The target is the lysozyme inhibitor LprI N-terminal domain-containing protein from Proteobacteria bacterium SG_bin9.

Target sequence: MIAVITGALSVTTPALADCKADLAAVDTSFTETLKRLESVAKGTQAQKCAAYRSHVKIMINGYNVFMRCMSGHEQRENAGQMSDSIGDFNELIKRRCSR

Starting nanobody, numbered sequentially along the chain: QVQLQESGGGLVQAGGSLRVSCAASGRFSLVLTMAWFRQAPGKEREFLAAMDIDGNAYYGDSVRGRFTISRDYAKNSVDLQLDGLRPEDTAVYYCAASRDTRGLDDPKRYKYWGQGTQVTVSS

Modelled complex:
């Protein structure tokens, strides 16, 4: 779905004013979800699957922020990294977390 | 596209140790499996070790007990600690990465490869 909406008309403060904060938050939350993945790697299947799903949610949010707040080559590179990794983790979840 | 860069190779005396490191480019490109292979002149590429997203380590028979793989999720990197080195360990050591968690010892399963780092073990 084309869910990325920029500009003041939709729901939020003007996109440019928020992008510095939003990009910083993506970076922080990505670091935190990587730590969670590492911390539960040897844990139960339920713990690992919860971390995989949380990681996907963080990546989807990051993708949307990048599409709104970046442009050109930077946008293609960073959003592409997120999109590819979302696909990888969704396949992993299907294989390991659906019973 | 993920790029891999190895470092830490060099010359060491038999019985010595080295640590080789590999970093993947792309802040948001966490790969599912990272691995090490080596290739000596005139030989086929040999599987050494791999670590999957769950931190499970797998070792080739020739290096089990001497080499230790570790992974850093935040740095998107993998290290191989080489202990008890012998002259026959002389080779170019290659980092590899895969978007899959199966077939860990098969080089055909790895899409991304580094340029390699030379490890030379003298007697």
């Amino acid at each position: 779905m084309i869910a990325v909406i920029t500009g003041a008309l939709s729901v939020t403060t003007p996109a440019l004013a928020d992008c510095k904060a939003d990009l910083a938050a993506v970076d922080t939350s990505f670091t935190e979800t990587l730590k969670r993945l590492e911390s539960v790697a040897k844990g139960t299947q339920a713990q690992k699957c919860a971390a995989y799903r949380s990681h996907v949610k963080i990546m989807i949010n990051g993708y949307n922020v990048f599409m709104r707040c970046m442009s050109g080559h930077e946008q293609r590179e960073n959003a592409g990294q997120m999109s590819d990794s979302i696909g990888d983790f969704n396949e992993l979840i299907k294989r390991r977390c659906s019973r | 596209q993920v790029q891999l860069q190895e470092s830490g190779g060099g010359l060491v005396q038999a019985g010595g140790s080295l640590r080789v490191s590999c970093a993947a480019s792309g802040r948001f490109s966490l790969v599912l499996t990272m691995a090490w292979f080596r290739q000596a002149p005139g030989k086929e590429r040999e599987f050494l070790a791999a670590m999957d997203i769950d931190g499970n380590a797998y070792y080739g028979d020739s290096v089990r007990g001497r080499f230790t793989i570790s992974r850093d999720y935040a740095k998107n990197s993998v290290d191989l600690q080489l202990d008890g080195l012998r002259p026959e360990d002389t080779a170019v050591y290659y980092c590899a990465a895969s978007r899959d968690t199966r077939g860990l010892d098969d080089p055909k399963r790895y899409k991304y490869w580094g340029q390699g780092t030379q490890v030379t073990v003298s007697s």

All structures and binding changes here are computed predictions, not measurements.

The first candidate is K111D, at a CDR3 lysine of the binder with no steady target contact. The variant is predicted to gain affinity and becomes the baseline. The aspartate makes no steady contact either, but binder I53 now packs on target Y52, and binder D100 forms a salt bridge with target R95. Any benefit is presumably indirect, through loop shape or overall charge.

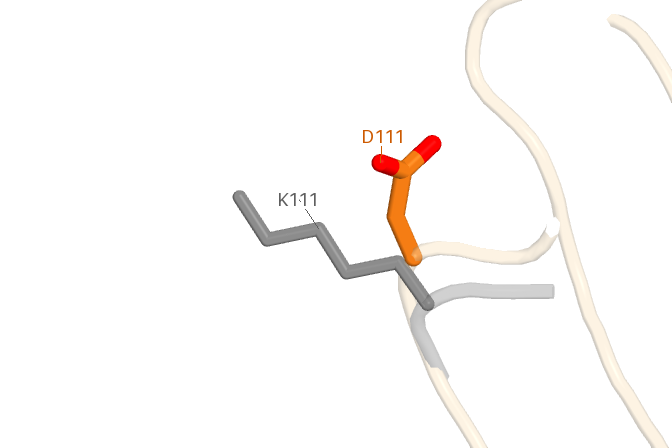
K111D, with no target residue close enough to draw; close-ups show the old side chain in gray, the new in orange and target residues in blue. Only one of the repeated predictions is pictured each time, with dashes for its possible hydrogen bonds; the discussion ignores those that don't recur across predictions.

L32M changes a CDR1 leucine that packs on target D88, F89 and L92. In the model it leaves the strength of the interaction about the same, so the baseline stands. Methionine reaches the same three residues, suggesting that another flexible hydrophobic side chain can fill this spot.

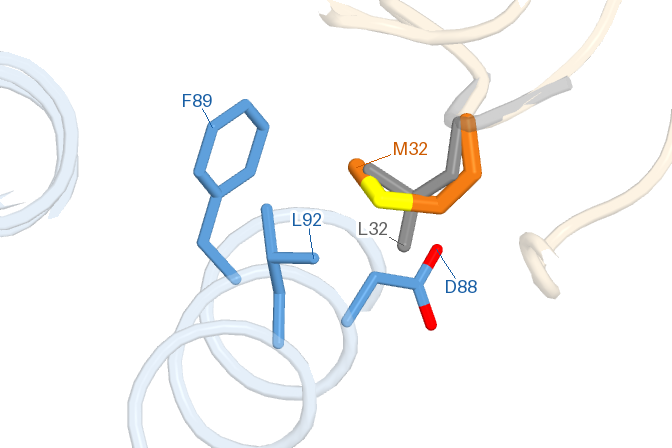
L32M with target D88, F89 and L92.

I53T replaces a CDR2 isoleucine resting on target Y52 and F89. Predicted engagement with the target fades sharply, and isoleucine stays. The variant has no reliable pose to inspect, but a smaller, polar threonine probably covers these aromatic rings poorly.

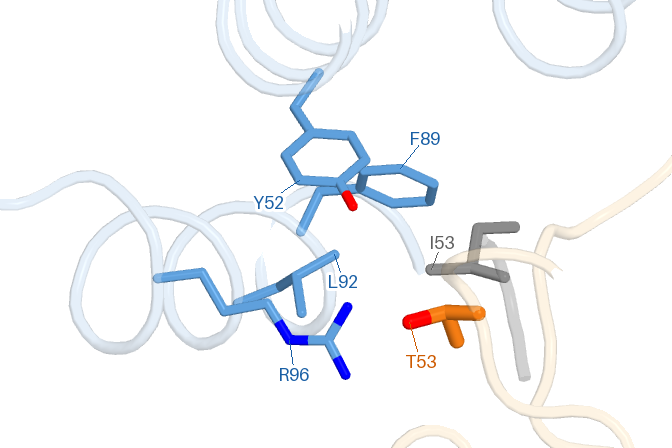
I53T laid onto the baseline pose, with target Y52, F89, L92 and R96.

R102Q changes a CDR3 arginine that packs on target R95 despite their shared positive charge. With it, the complex is expected to be about as stable as before, and the baseline is unchanged. Glutamine only grazes R95, so relief from repulsion may offset the lost packing.

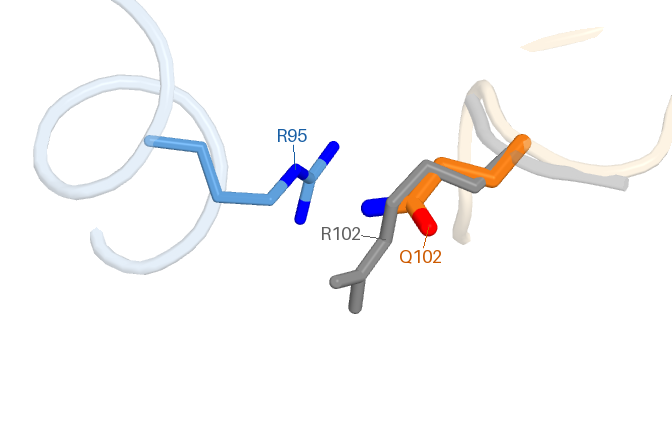
R102Q with target R95.

L30N and G55T come together. The CDR1 leucine packs on target L34 and F89, while the CDR2 glycine just brushes target A41. The pair is predicted to strongly disfavor complex formation and is dropped. Asparagine trades the packing for a backbone hydrogen bond with target S85, threonine packs on A41, and binder L32 loses target D88. A polar group in a hydrophobic patch is a plausible cost, though neither change is tried alone.

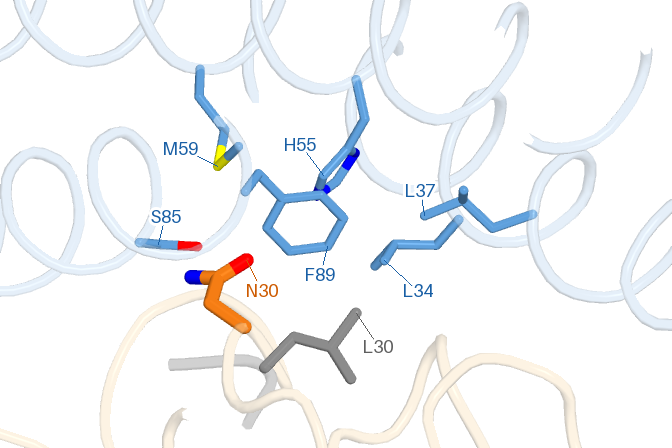
L30N with target L34, L37, H55, M59, S85 and F89.

Next is D54L. This CDR2 aspartate forms salt bridges with target K48 and R96, packs on K48 and hydrogen-bonds to target Y52. The predicted call is much reduced binding, so aspartate stays. The model cannot place the variant confidently. Leucine is similar in size but has no charge or hydrogen-bonding group, which probably leaves those partners unsatisfied.

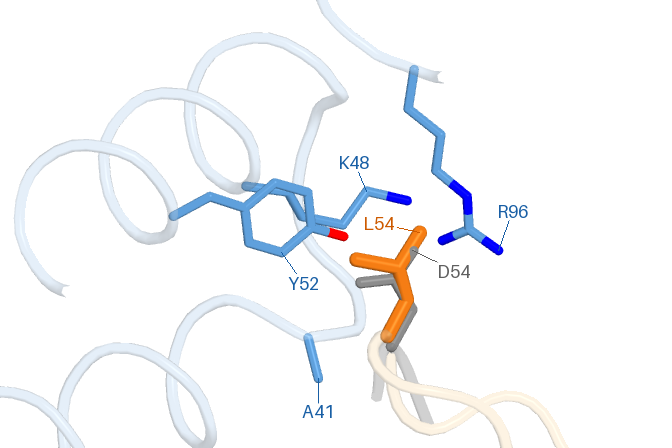
D54L laid onto the baseline pose, with target A41, K48, Y52 and R96.

F28V changes a CDR1 phenylalanine that sits among target F30, F66, N78 and M82, with a backbone hydrogen bond to target Q81. The variant loses a great deal of predicted affinity and is set aside. Valine makes only faint contact with F30, and neighboring binder R27 loses its hydrogen bonds to target T31 and Q81. The ring appears both to fill a pocket and to hold the loop in place.

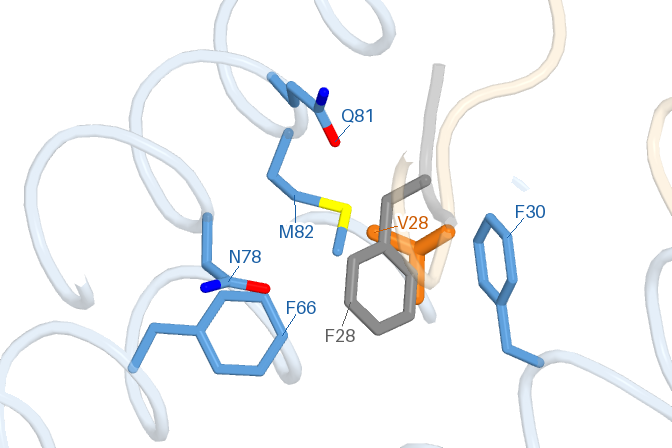
F28V with target F30, F66, N78, Q81 and M82.

D54V returns to the binder aspartate that links target K48, Y52 and R96. It greatly weakens the modelled interaction and is not kept. Again no dependable pose emerges. Two differently shaped hydrophobic replacements fare alike, which points to the missing carboxylate.

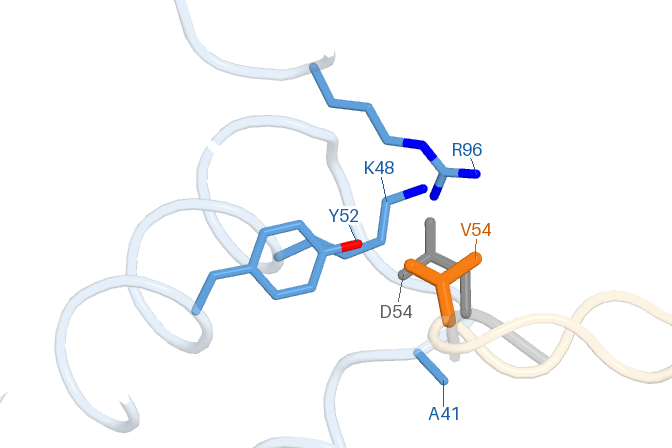
D54V laid onto the baseline pose, with target A41, K48, Y52 and R96.

R99I replaces a CDR3 arginine that packs on and forms salt bridges with target D84 and D88, and hydrogen-bonds to the D84 backbone. Computed engagement drops steeply, so arginine remains. Isoleucine keeps only the packing on D88, and binder T101 loses its hydrogen bond to target R95. This acidic patch probably needs a long, positively charged partner.

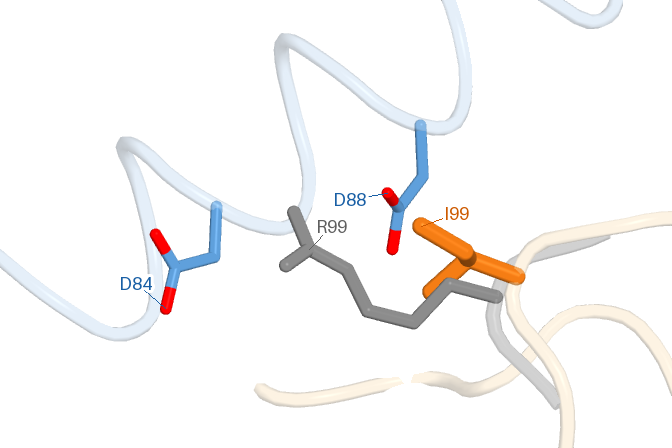
R99I with target D84 and D88.

S29Y changes a CDR1 serine that scarcely reaches target Q81. The resulting complex is predicted to be more stable, and this candidate becomes the baseline. Tyrosine lies across target Q81, D84, S85 and D88 and hydrogen-bonds to D88. Covering that helical surface seems to outweigh losses elsewhere, including binder L30's packing on target F89 and binder D52's salt bridge with target R96.

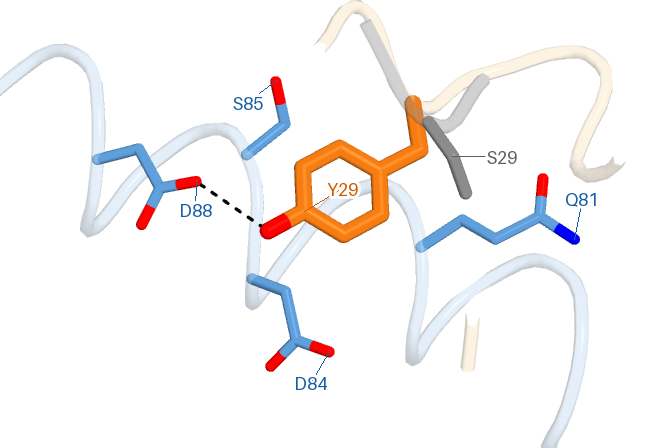
S29Y with target Q81, D84, S85 and D88.

L32I revisits the binder leucine against target D88, F89 and L92. It is predicted to disfavor complex formation, so leucine stays. Isoleucine misses L92, which binder I53 picks up, and binder T101 loses its hydrogen bonds to target R95 and R96, although binder D52 regains R96. Since methionine is tolerated, branching next to the backbone may be the difficulty.

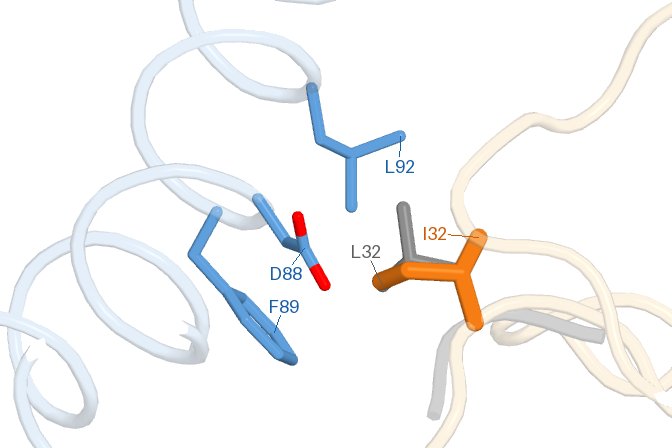
L32I with target D88, F89 and L92.

G55S adds a small side chain where the binder's glycine skims target A41. The predicted call is essentially unchanged binding, and the baseline holds. Serine makes a backbone hydrogen bond with target K42, which apparently adds little.

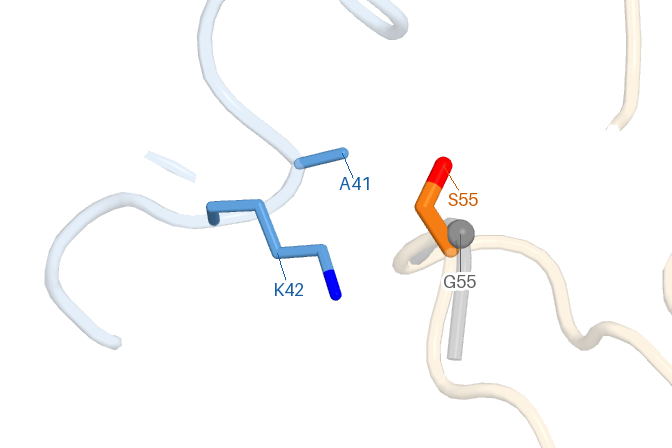
G55S with target A41 and K42.

R99K and D100I change adjacent CDR3 residues. The arginine bonds to target D88 and the D84 backbone, and the aspartate forms a salt bridge with target R95. The variant is predicted to lose much of its affinity and is dropped. Its pose is too uncertain to read. Lysine keeps the charge with fewer hydrogen-bonding options, and isoleucine cannot pair with R95, so either could be responsible.

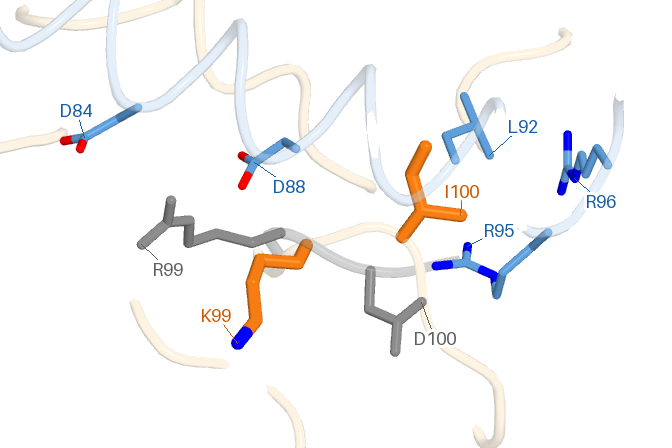
R99K and D100I laid onto the baseline pose, with target D84, D88, L92, R95 and R96.

Y29E and T101Y alter the binder tyrosine covering target Q81, D84, S85 and D88, and the CDR3 threonine that hydrogen-bonds to target R95 and R96. Together they greatly weaken the predicted interaction, and neither is kept. No trustworthy pose results. Glutamate may repel the target aspartates and tyrosine may crowd the arginines, but the effects cannot be separated.

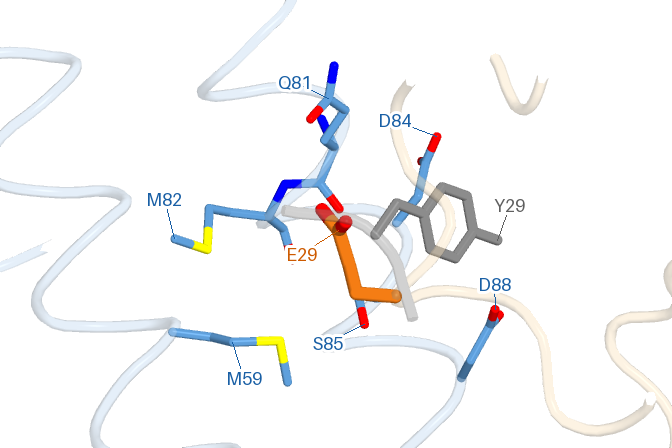
Y29E laid onto the baseline pose, with target M59, Q81, M82, D84, S85 and D88.

V31P and G55L change a CDR1 valine with no steady target contact and the CDR2 glycine beside target A41. Modelled engagement intensifies, and both enter the baseline. Proline also makes no steady contact, while leucine packs on A41. Binder framework residue Y73 gains a backbone hydrogen bond with target E38, binder R99 regains its salt bridge with target D84, and binder L30 leaves target L34. Proline may stiffen CDR1 and leucine may add useful burial, but neither earns the credit alone, and A41 packing also appears in the poorly ranked G55T pair.

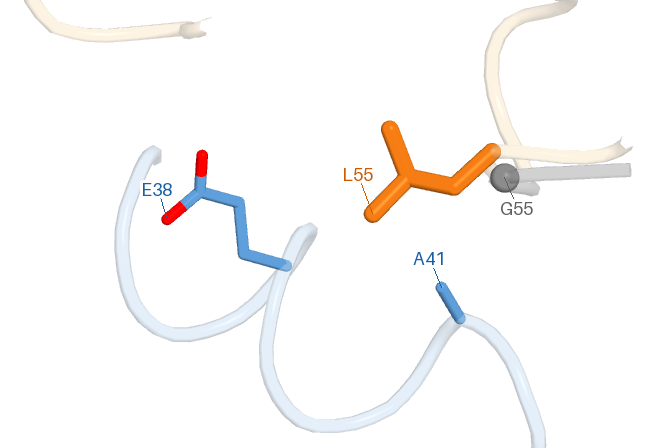
G55L with target E38 and A41.

F28Y adds a hydroxyl to the binder ring nestled among target F30, F66, N78 and M82. The complex is expected to be about equally stable, so phenylalanine stays. Tyrosine keeps that packing and the backbone bond to target Q81, though binder Y73 loses its bond to target E38. Given the valine result, the large ring seems to be what matters.

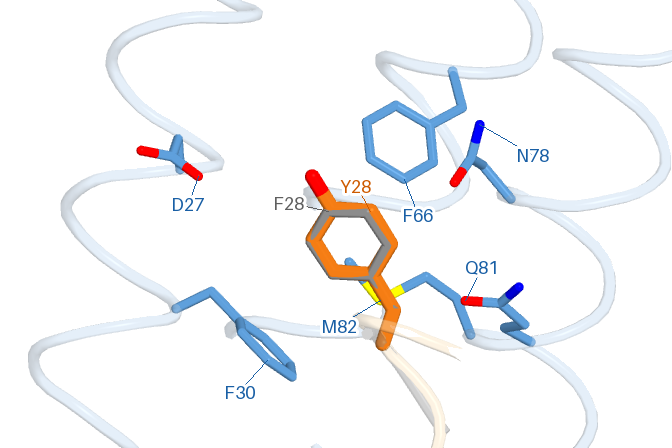
F28Y with target D27, F30, F66, N78, Q81 and M82.

G26T and R102G change a CDR1 glycine at the edge of target Q81 and the CDR3 arginine against target R95. The pair is predicted to strongly disfavor complex formation and is not kept. Threonine still only grazes Q81, and the new glycine has no steady contact. Binder F28 loses its backbone bond to Q81, and binder Y29 shifts from target Q81 and D84 toward L34. Since R102Q is tolerated, a distorted CDR1 or a floppier CDR3 seems likelier than the lost charge, though neither change is isolated.

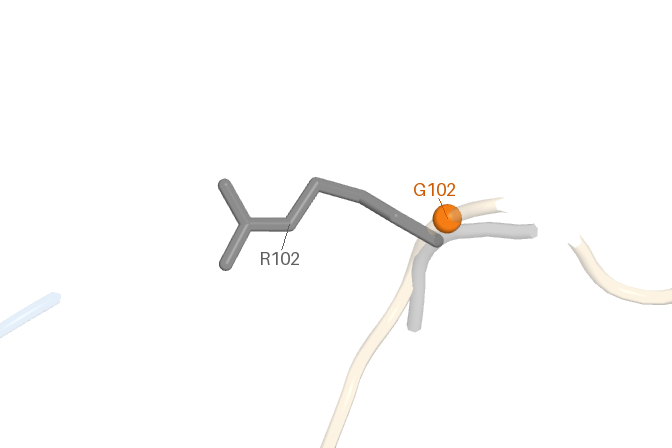
R102G, with the old binder laid onto the new pose and no target residue close enough to draw.

The best design carries K111D, S29Y, V31P and G55L. It has a confidently modelled interface and is predicted to bind far better than the start.

Final sequence: QVQLQESGGGLVQAGGSLRVSCAASGRFYLPLTMAWFRQAPGKEREFLAAMDIDLNAYYGDSVRGRFTISRDYAKNSVDLQLDGLRPEDTAVYYCAASRDTRGLDDPKRYDYWGQGTQVTVSS

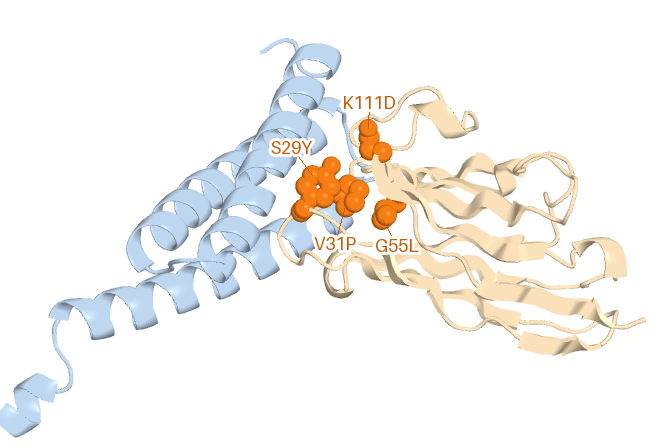
The final complex, with the target pale blue, the binder pale orange and the changed side chains as orange spheres.

The predictions favor a binder that covers this helical face with hydrophobic side chains and matches its charges. In CDR1, position 28 wants phenylalanine or tyrosine for the pocket around target F30, F66 and M82. Position 29 favors tyrosine across target Q81 to D88, and position 32 takes leucine or methionine against target F89 and L92. In CDR2, they favor isoleucine at 53 on target F89 and aspartate at 54 between target K48, Y52 and R96. In CDR3, they favor arginine at 99 for target D84 and D88. Binder D100 and T101 are worth keeping for the target's R95 and R96, though they are only changed in pairs.

Binder position 55 accepts glycine or serine, or leucine alongside P31. Position 102 accepts glutamine, and aspartate at 111 helps in the model without steady contact. The changes to avoid are a small side chain at 28, isoleucine at 32, threonine at 53, and hydrophobic replacements for the charges at 54 and 99.